The binder covers a patch of bacterial elongation factor Ts where helices meet neighbouring loops. The surface mixes small and greasy side chains with charged ones, and the binder is a 116-residue nanobody (VHH) that reaches it with both CDR and framework residues.

Target sequence: MARTDEFKTLVNNIAMQIAAMSPRYVRREDIPESVIAHEREVFRAQALEEGKPEAVVDRIVEGRIEKFYQEACLLEQAFIRDEERTVDDIIKDAITRTGENMLVRRFARFQLGESLEA

Starting nanobody: EVQLVESGGGQVETGGSLRLSCQASGSFDDIYRMAWFRQRPGKEREFVATIGVRLGRTTYGSSVKGRFTISRDNAKSTVYLQMNSLKPEDTAVYYCYAQLYKSGSWGQGTQVTVSS

In silico complex, binder last:
């Protein structure tokens, strides 16, 4: 009973999060190394174009990469219905209450895949 | 900290148009995505449209796609929602949302009423 209704609420919230906040990956470990390398190149070029001293560019780039993770990864985004918590926090809480770890995580991956095809 | 102020709401007849504005104040540089949501009477808040800061990519809710357009003016720290072909079902309080790294911020909302 509670598992079905709570699961439906979670599903709707994850779908809304993905539609509204457009993550590209579930978690940072899912990002291909080639994508990370490309983002580093872009951020480095931007920092140099902005006139940043070469001595600090690498630190600036790593900071920007950390922000990229927080934007691109569903689990690291602030949850739109509870801005003090991440999506990861919400999912872990739901798993604890329902015991449905694999269903919840599989749905998040499936829903993200559908969003990216659109 | 970011504060969001919505404006442009009002009453309009079916088929009419309105343009909503959302101006961000404070640390706008930390915002990476902005979105519009709405809450219809007796319903949960629902997604309307979103736009990314870096690449400007947009996505729309299915009920508004083709009728609403989200855009932004970086120089004015403002996001717009152009609402065309309005229907009574679009009557709602419209909220602006800004996604920052590790946090988010909601506006206070602006009422849109579409009469028959």
């Amino acid at each position: 009973m509670a598992r079905t209704d709570e699961f439906k609420t979670l599903v709707n919230n994850i779908a809304m999060q993905i539609a509204a906040m457009s993550p590209r990956y579930v978690r940072r470990e899912d990002i291909p190394e080639s994508v990370i390398a490309h983002e580093r190149e872009v951020f480095r070029a931007q920092a140099l174009e902005e006139g940043k001293p070469e001595a600090v560019v690498d630190r600036i780039v790593e900071g920007r990469i950390e922000k990229f993770y927080q934007e691109a990864c569903l689990l690291e985004q602030a949850f739109i219905r509870d801005e003090e918590r991440t999506v990861d926090d919400i999912i872990k809480d739901a798993i604890t209450r329902t015991g449905e770890n694999m269903l919840v995580r599989r749905f998040a991956r499936f829903q993200l895949g559908e969003s990216l095809e659109a | 900290e970011v504060q969001l102020v919505e404006s442009g709401g009002g009453q309009v007849e079916t088929g009419g148009s309105l343009r909503l504005s959302c101006q961000a104040s404070g640390s706008f540089d930390d915002i990476y995505r902005m979105a519009w949501f709405r809450q219809r009477p007796g319903k949960e808040r629902e997604f309307v449209a979103t736009i990314g800061v870096r690449l400007g990519r947009t996505t729309y809710g299915s009920s508004v796609k083709g009728r609403f357009t989200i855009s932004r003016d970086n120089a004015k720290s403002t996001v717009y929602l152009q609402m065309n072909s309005l229907k009574p079902e679009d009557t709602a309080v419209y909220y602006c949302y800004a996604q920052l790294y590790k946090s988010g911020s909601w506006g206070q909302g602006t009422q849109v009423t579409v009469s028959s």

Numbering runs sequentially along each chain and follows no antibody scheme. On the target, M16, A19, A20 and M21 form a nonpolar helical stretch, K67, Q70 and E71 form a polar one, and a loop presents A78, I80, R81 and E83.

Nothing here is measured: the structures are predictions, and every effect on binding is judged from how a model rates the interface. All substitutions are in the nanobody. Each step is built on and compared with the best design so far, called the reference.

## Step 1: CDR1 and CDR3

Y32W/R33M/Y101G is predicted to destabilize the complex. In the reference, the binder's Y32 rests against target E71, R33 lies on target M21 and hydrogen bonds to its backbone, and Y101 covers target K67 and Q70. Methionine keeps much of arginine's length but cannot donate that bond, glycine removes a ring, and tryptophan needs more room. The variant cannot be placed confidently on the target, and any of the three could be responsible.

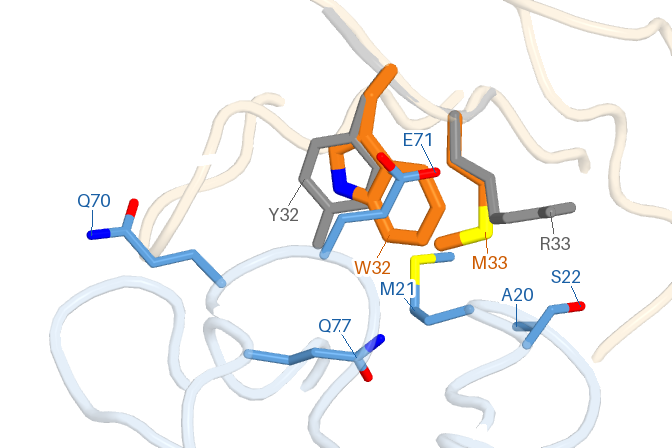
Y32W and R33M, laid onto the reference pose near target M21 and E71, with old side chains in gray, new ones in orange and target residues in blue. These views use one predicted model apiece and draw its polar contacts as dashes; the text follows the consensus of the predictions, so the two can differ.

## Step 2: CDR1 and CDR2

With Y32W/R33L/R57K, the prediction is a less stable complex. Leucine is shorter than the binder's R33 and has no polar tip to offer the backbone of target M21. The binder's R57 sits near target R24, and lysine leaves those like charges in place. No reliable pose emerges. Both variants so far change positions 32 and 33 together, so their effects cannot be separated.

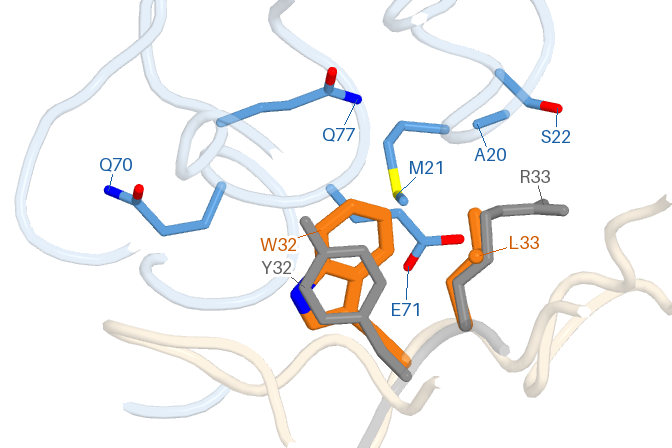
Y32W and R33L beside target M21, S22 and E71.

## Step 3: all three CDRs

R33I/T59M/K102Y is also predicted to destabilize the complex. The binder's T59 only grazes target A19 and S22, while K102 lies against target Q70. Both become bulkier, and position 33 gets a short, branched side chain. The binding mode becomes uncertain even with Y32 intact, which raises suspicion about losing R33.

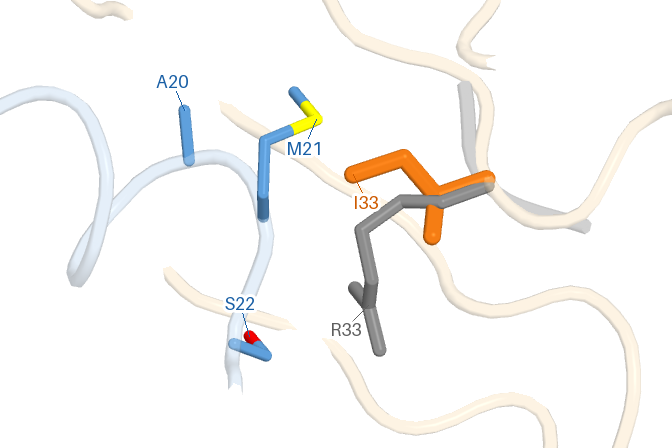
R33I overlaid on the reference pose, with target A20, M21 and S22.

## Step 4: positions 29 and 101

For D29S/Y101A, computed stability falls. The binder's D29 has no persistent contact, whereas Y101 lies across target K67 and Q70. Trimming that ring to a methyl group could cost packing, but there is no dependable pose in which to check.

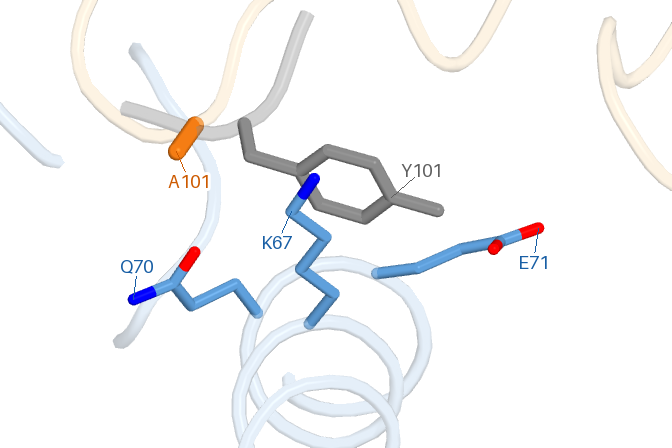
Y101A next to target K67, Q70 and E71.

## Step 5: neighbours in CDR3

L100R/Y101A is predicted to destabilize the complex. The same ring is removed, and a positive charge replaces the binder's L100, which makes no steady contact. Again the model settles on no convincing arrangement. Alanine at 101 looks unfavourable in this background, although it has not been tried alone.

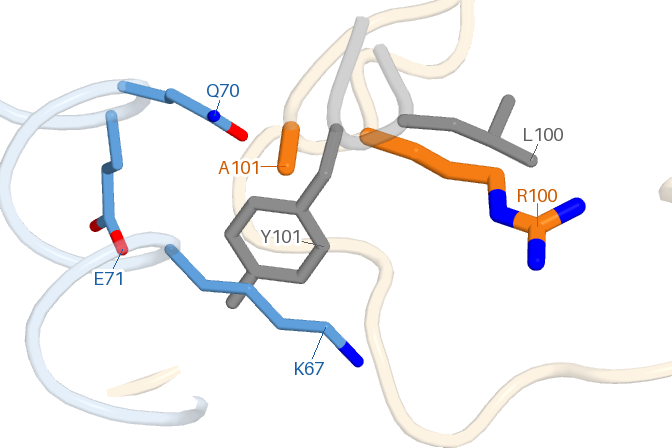
L100R and Y101A with target K67, Q70 and E71.

## Step 6: positions 33, 54 and 97

R33S/R54Y/Y97N gives a complex predicted to be less stable. The binder's R54 has no regular partner, but R33 and Y97 both press on target M21, and Y97 also meets target I80. Small polar side chains would probably leave this greasy surface poorly covered, which may be why the pose is no longer well defined.

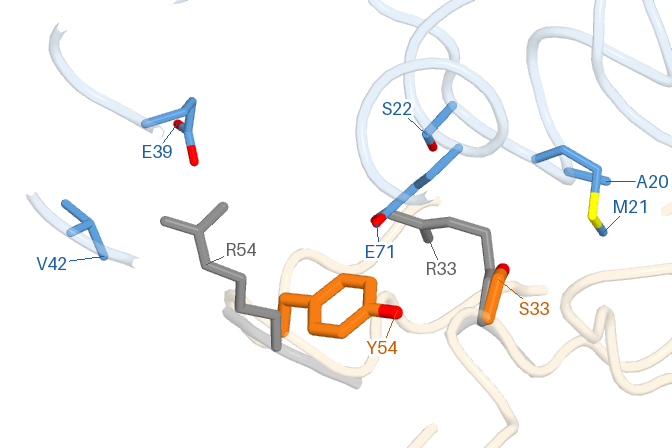
R33S and R54Y superposed on the reference pose, with target residues including M21, S22, E39 and V42.

## Step 7: positions 55 and 103

L55D/S103Y is predicted to stabilize the complex. Neither leucine nor aspartate at binder position 55 holds a contact. At 103, serine brushes target A78 and E83, and tyrosine extends that light touch to E84. These contacts do little to explain the gain. Both substitutions are carried forward in the new reference.

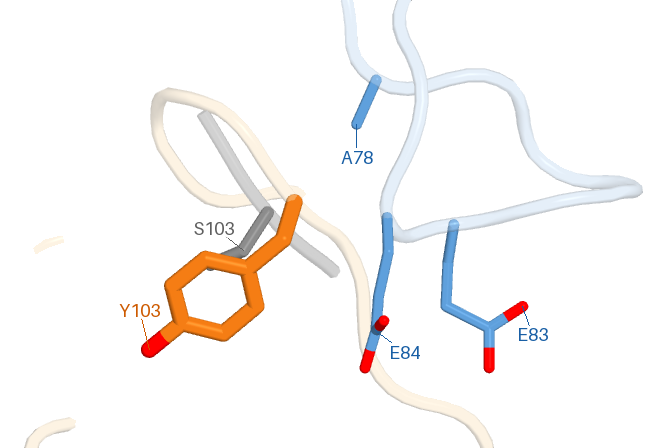
S103Y near target A78, E83 and E84.

## Step 8: CDR2 and CDR3

R54Y/Y97I/Y103N is predicted to destabilize the complex severely, and no trustworthy pose remains. The binder's R54 only skims target F43, and Y103 is similarly peripheral. Y97 is the substantial contact, spanning target M21 and I80, and isoleucine may be too short to do the same. That makes Y97I the natural suspect, though R54Y was also present in step 6.

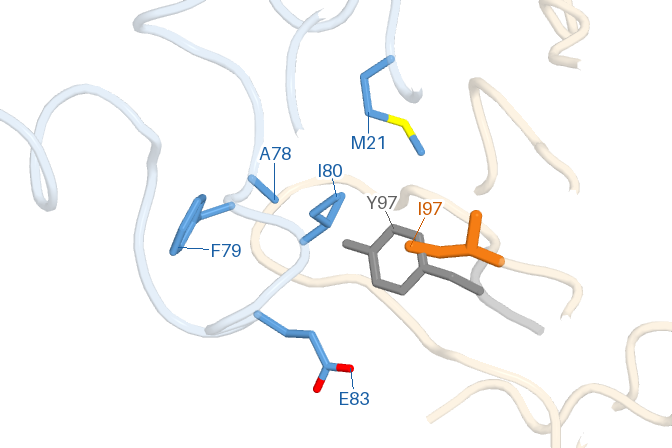
Y97I among target M21, A78, F79 and I80.

## Step 9: positions 32, 57 and 101

With Y32N/R57D/Y101A, the predicted complex becomes more stable. The smaller side chains keep their partners: N32 still meets target E71, and A101 still meets target K67 and Q70. Elsewhere in the binder, R33 gains packing against target S22, while Q99 loses its hydrogen bond to the backbone of target A78.

Position 57 has no steady contact before or after. It lay near target R24 in the starting design, so reversing its charge may help at longer range. Y101A, present in two earlier setbacks, is evidently acceptable in this company. All three substitutions join the reference.

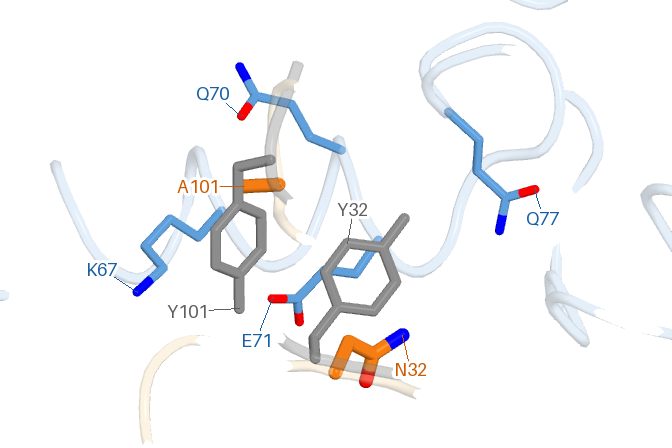
Y32N and Y101A facing target K67, Q70 and E71.

## Step 10: three reversions

N32Y/A101Y/Y103S leaves predicted stability about the same. Each restored residue touches the same target residues as the one it replaces. The binder's Q99 regains its bond to the backbone of target A78 and also packs against that residue.

This variant differs from the start only by L55D/R57D, yet it matches the reference. That suggests the CDR2 aspartates account for much of the progress so far, despite lacking steady contacts. The reference is unchanged.

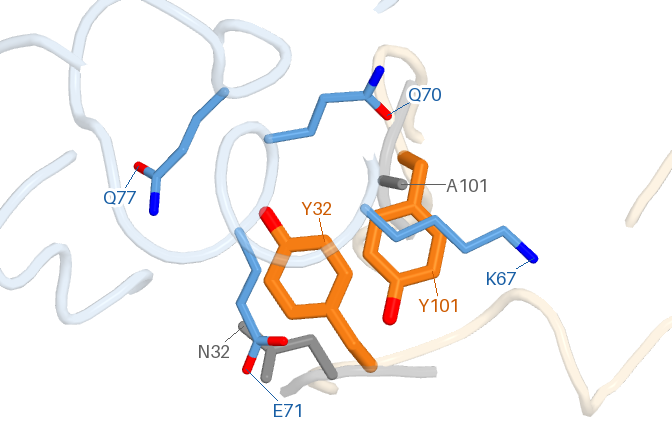
N32Y and A101Y alongside target K67, Q70 and E71.

## Step 11: positions 29, 34 and 100

D29S/M34V/L100R is predicted to stabilize the complex. The binder's S29 now lightly touches target K67, R100 just reaches target E71, and position 34 stays out of contact. The clearer changes are nearby. Binder A101 gives up packing on target Q70 but forms a backbone hydrogen bond to E71, binder K102 forms one to Q70, and framework W106 gains a hydrogen bond to target E83.

CDR3 seems to settle differently against the polar helix, perhaps helped by a positive charge near target E71. No substitution can be credited alone, and D29S and L100R each appeared in an earlier unfavourable combination. All three are kept in the new reference.

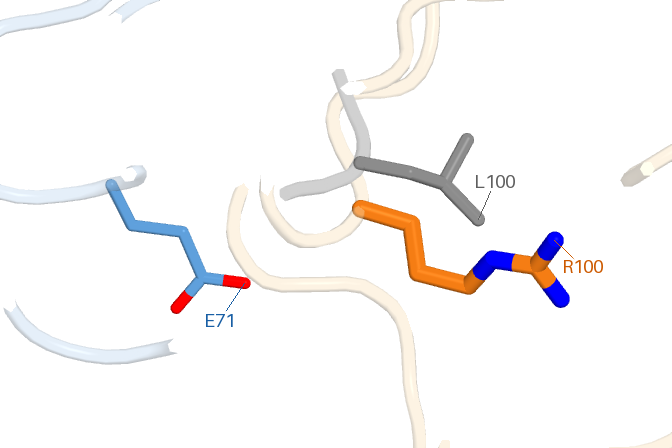
L100R beside target E71.

## Step 12: positions 30, 97 and 101

D30E/Y97L/A101Y lowers the predicted stability of the complex. This variant has a pose to inspect. The binder's D30 had a salt bridge and a backbone hydrogen bond with target K67, and the longer glutamate keeps neither, so charge alone seems insufficient. L97 holds target I80 but no longer reaches M21. Y101 packs on target K67 and Q70 but lacks the backbone bond to E71.

The losses spread: binder R33 comes off target M21, F37 off I80, and F47 off A20. New hydrogen bonds from binder N32, R33 and Q99, to target E71, S22 and the M21 backbone respectively, apparently do not make up for them.

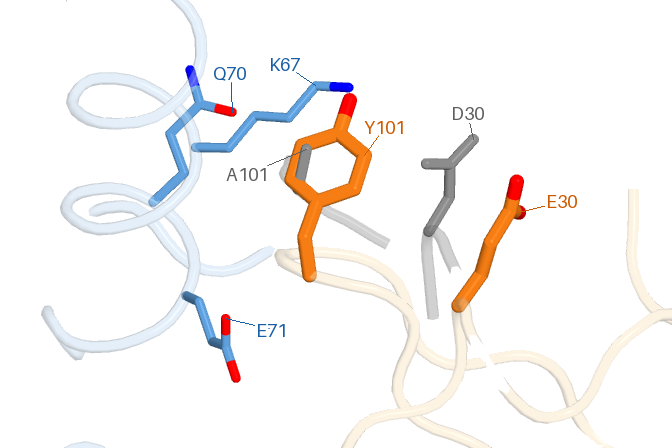
D30E and A101Y near target K67, Q70 and E71.

## Step 13: positions 33, 101 and 102

For R33Y/A101V/K102Q, the predicted destabilization is large. A rigid ring replaces the flexible arginine lying over target M21 and S22. The other substitutions alter the CDR3 pair whose backbone bonds to target Q70 and E71. Such bonds need no particular side chain, but branched valine could shift the loop. With no credible pose, the cause stays open.

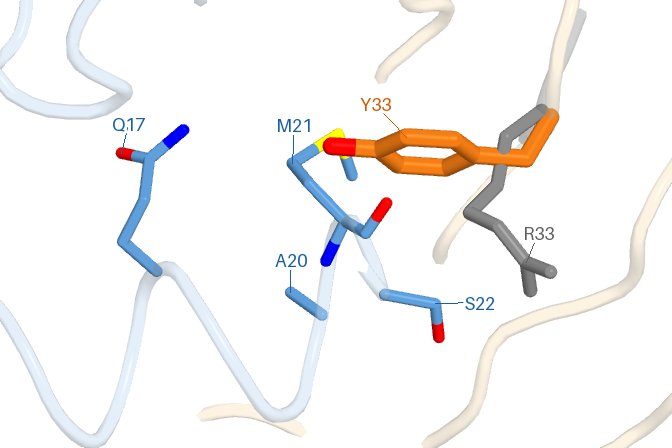
R33Y laid onto the reference pose by target Q17, A20, M21 and S22.

## Step 14: positions 29, 33 and 101

S29D/R33I/A101Y is predicted to destabilize the complex strongly, and its placement is unreliable. D29 and Y101 both occurred in earlier references, so R33I is the likeliest cause. Isoleucine probably cannot match arginine's reach across target M21 and S22.

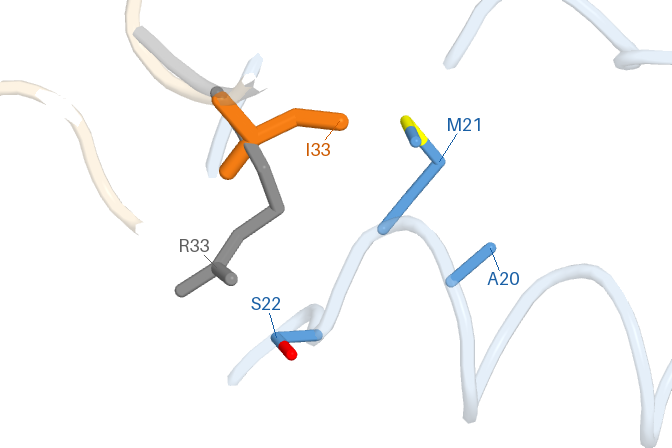
R33I superposed on the reference pose at target A20, M21 and S22.

## Step 15: neighbours in CDR1

N32Y/R33M brings a steep drop in predicted stability. Tyrosine at 32 has already proved compatible with target E71, so the loss of a well-defined pose points mainly to R33M. Methionine is long and flexible, which suggests that arginine's charged, hydrogen-bonding tip matters as well as its reach.

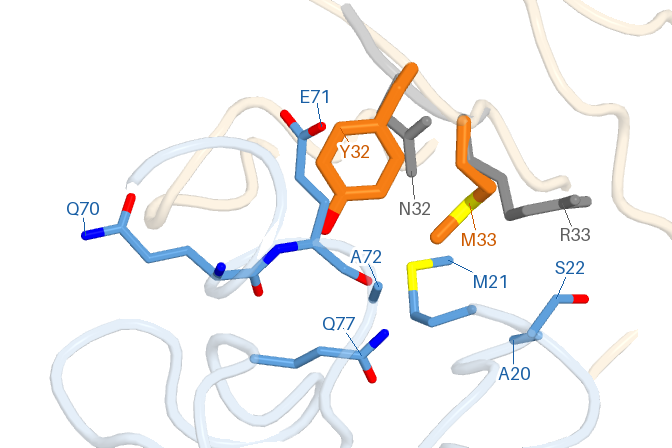
N32Y and R33M overlaid on the reference pose, near target M21, S22 and E71.

## Step 16: positions 33, 35 and 101

R33I/A35M/A101I is predicted to destabilize the complex sharply. Besides removing the arginine, it enlarges the binder's A35, which just touches target A20 and M21, and puts a branched side chain next to target K67. Crowding is plausible at either spot, but the pose is too uncertain to show it.

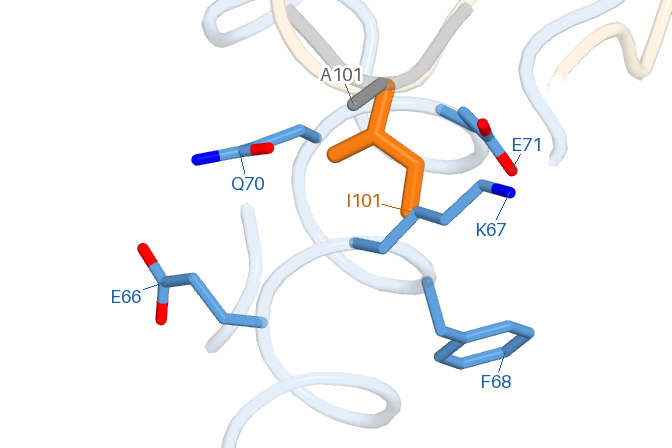
A101I with target K67, Q70, E71 and their neighbours.

## What this target wants

The best design comes from step 11 and carries D29S/Y32N/M34V/L55D/R57D/L100R/Y101A/S103Y. Its complex is predicted to be far more stable than the starting one, with moderate confidence in the interface.

Final nanobody: EVQLVESGGGQVETGGSLRLSCQASGSFSDINRVAWFRQRPGKEREFVATIGVRDGDTTYGSSVKGRFTISRDNAKSTVYLQMNSLKPEDTAVYYCYAQRAKYGSWGQGTQVTVSS

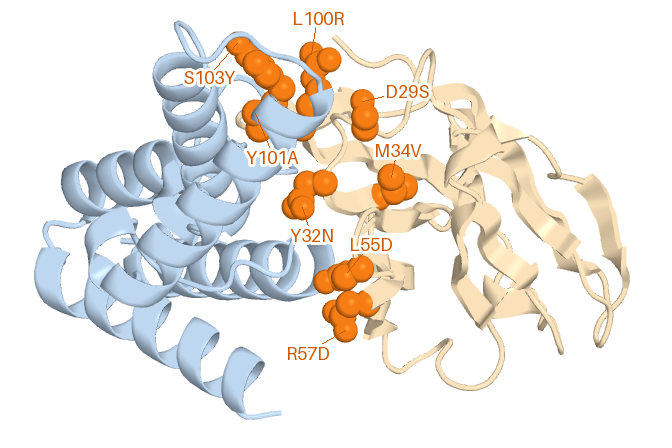
The whole final complex, with the target in pale blue, the binder in pale orange and side chains that differ from the start as orange spheres.

The predictions favor broad coverage of the target's nonpolar patch. Binder Y97 spans target M21 and I80, F37 covers M16, A20 and I80, F47 covers A19 and A20, and W106 lies on I80. Binder T50 bonds to the target's A20 backbone, Q99 packs on M21 and E71, and E44 pairs with R81. Of these binder positions only 97 was varied, and every variant with a smaller side chain there fared worse.

They also favor arginine at binder position 33, over target M21 and S22. Every variant replacing it lost a confident pose, although none changed it alone.

Along the polar helix, the favored design has a short acid at binder position 30 for target K67, and the backbone of 101 and 102 bonded to target E71 and Q70. Asparagine or tyrosine can serve at 32, and alanine or tyrosine at 101, depending on context. Aspartates at 55 and 57 appear helpful without steady contacts.

The changes to avoid, on these predictions, are replacing R33, shrinking Y97 and, more tentatively, lengthening D30 or putting branched side chains at 101.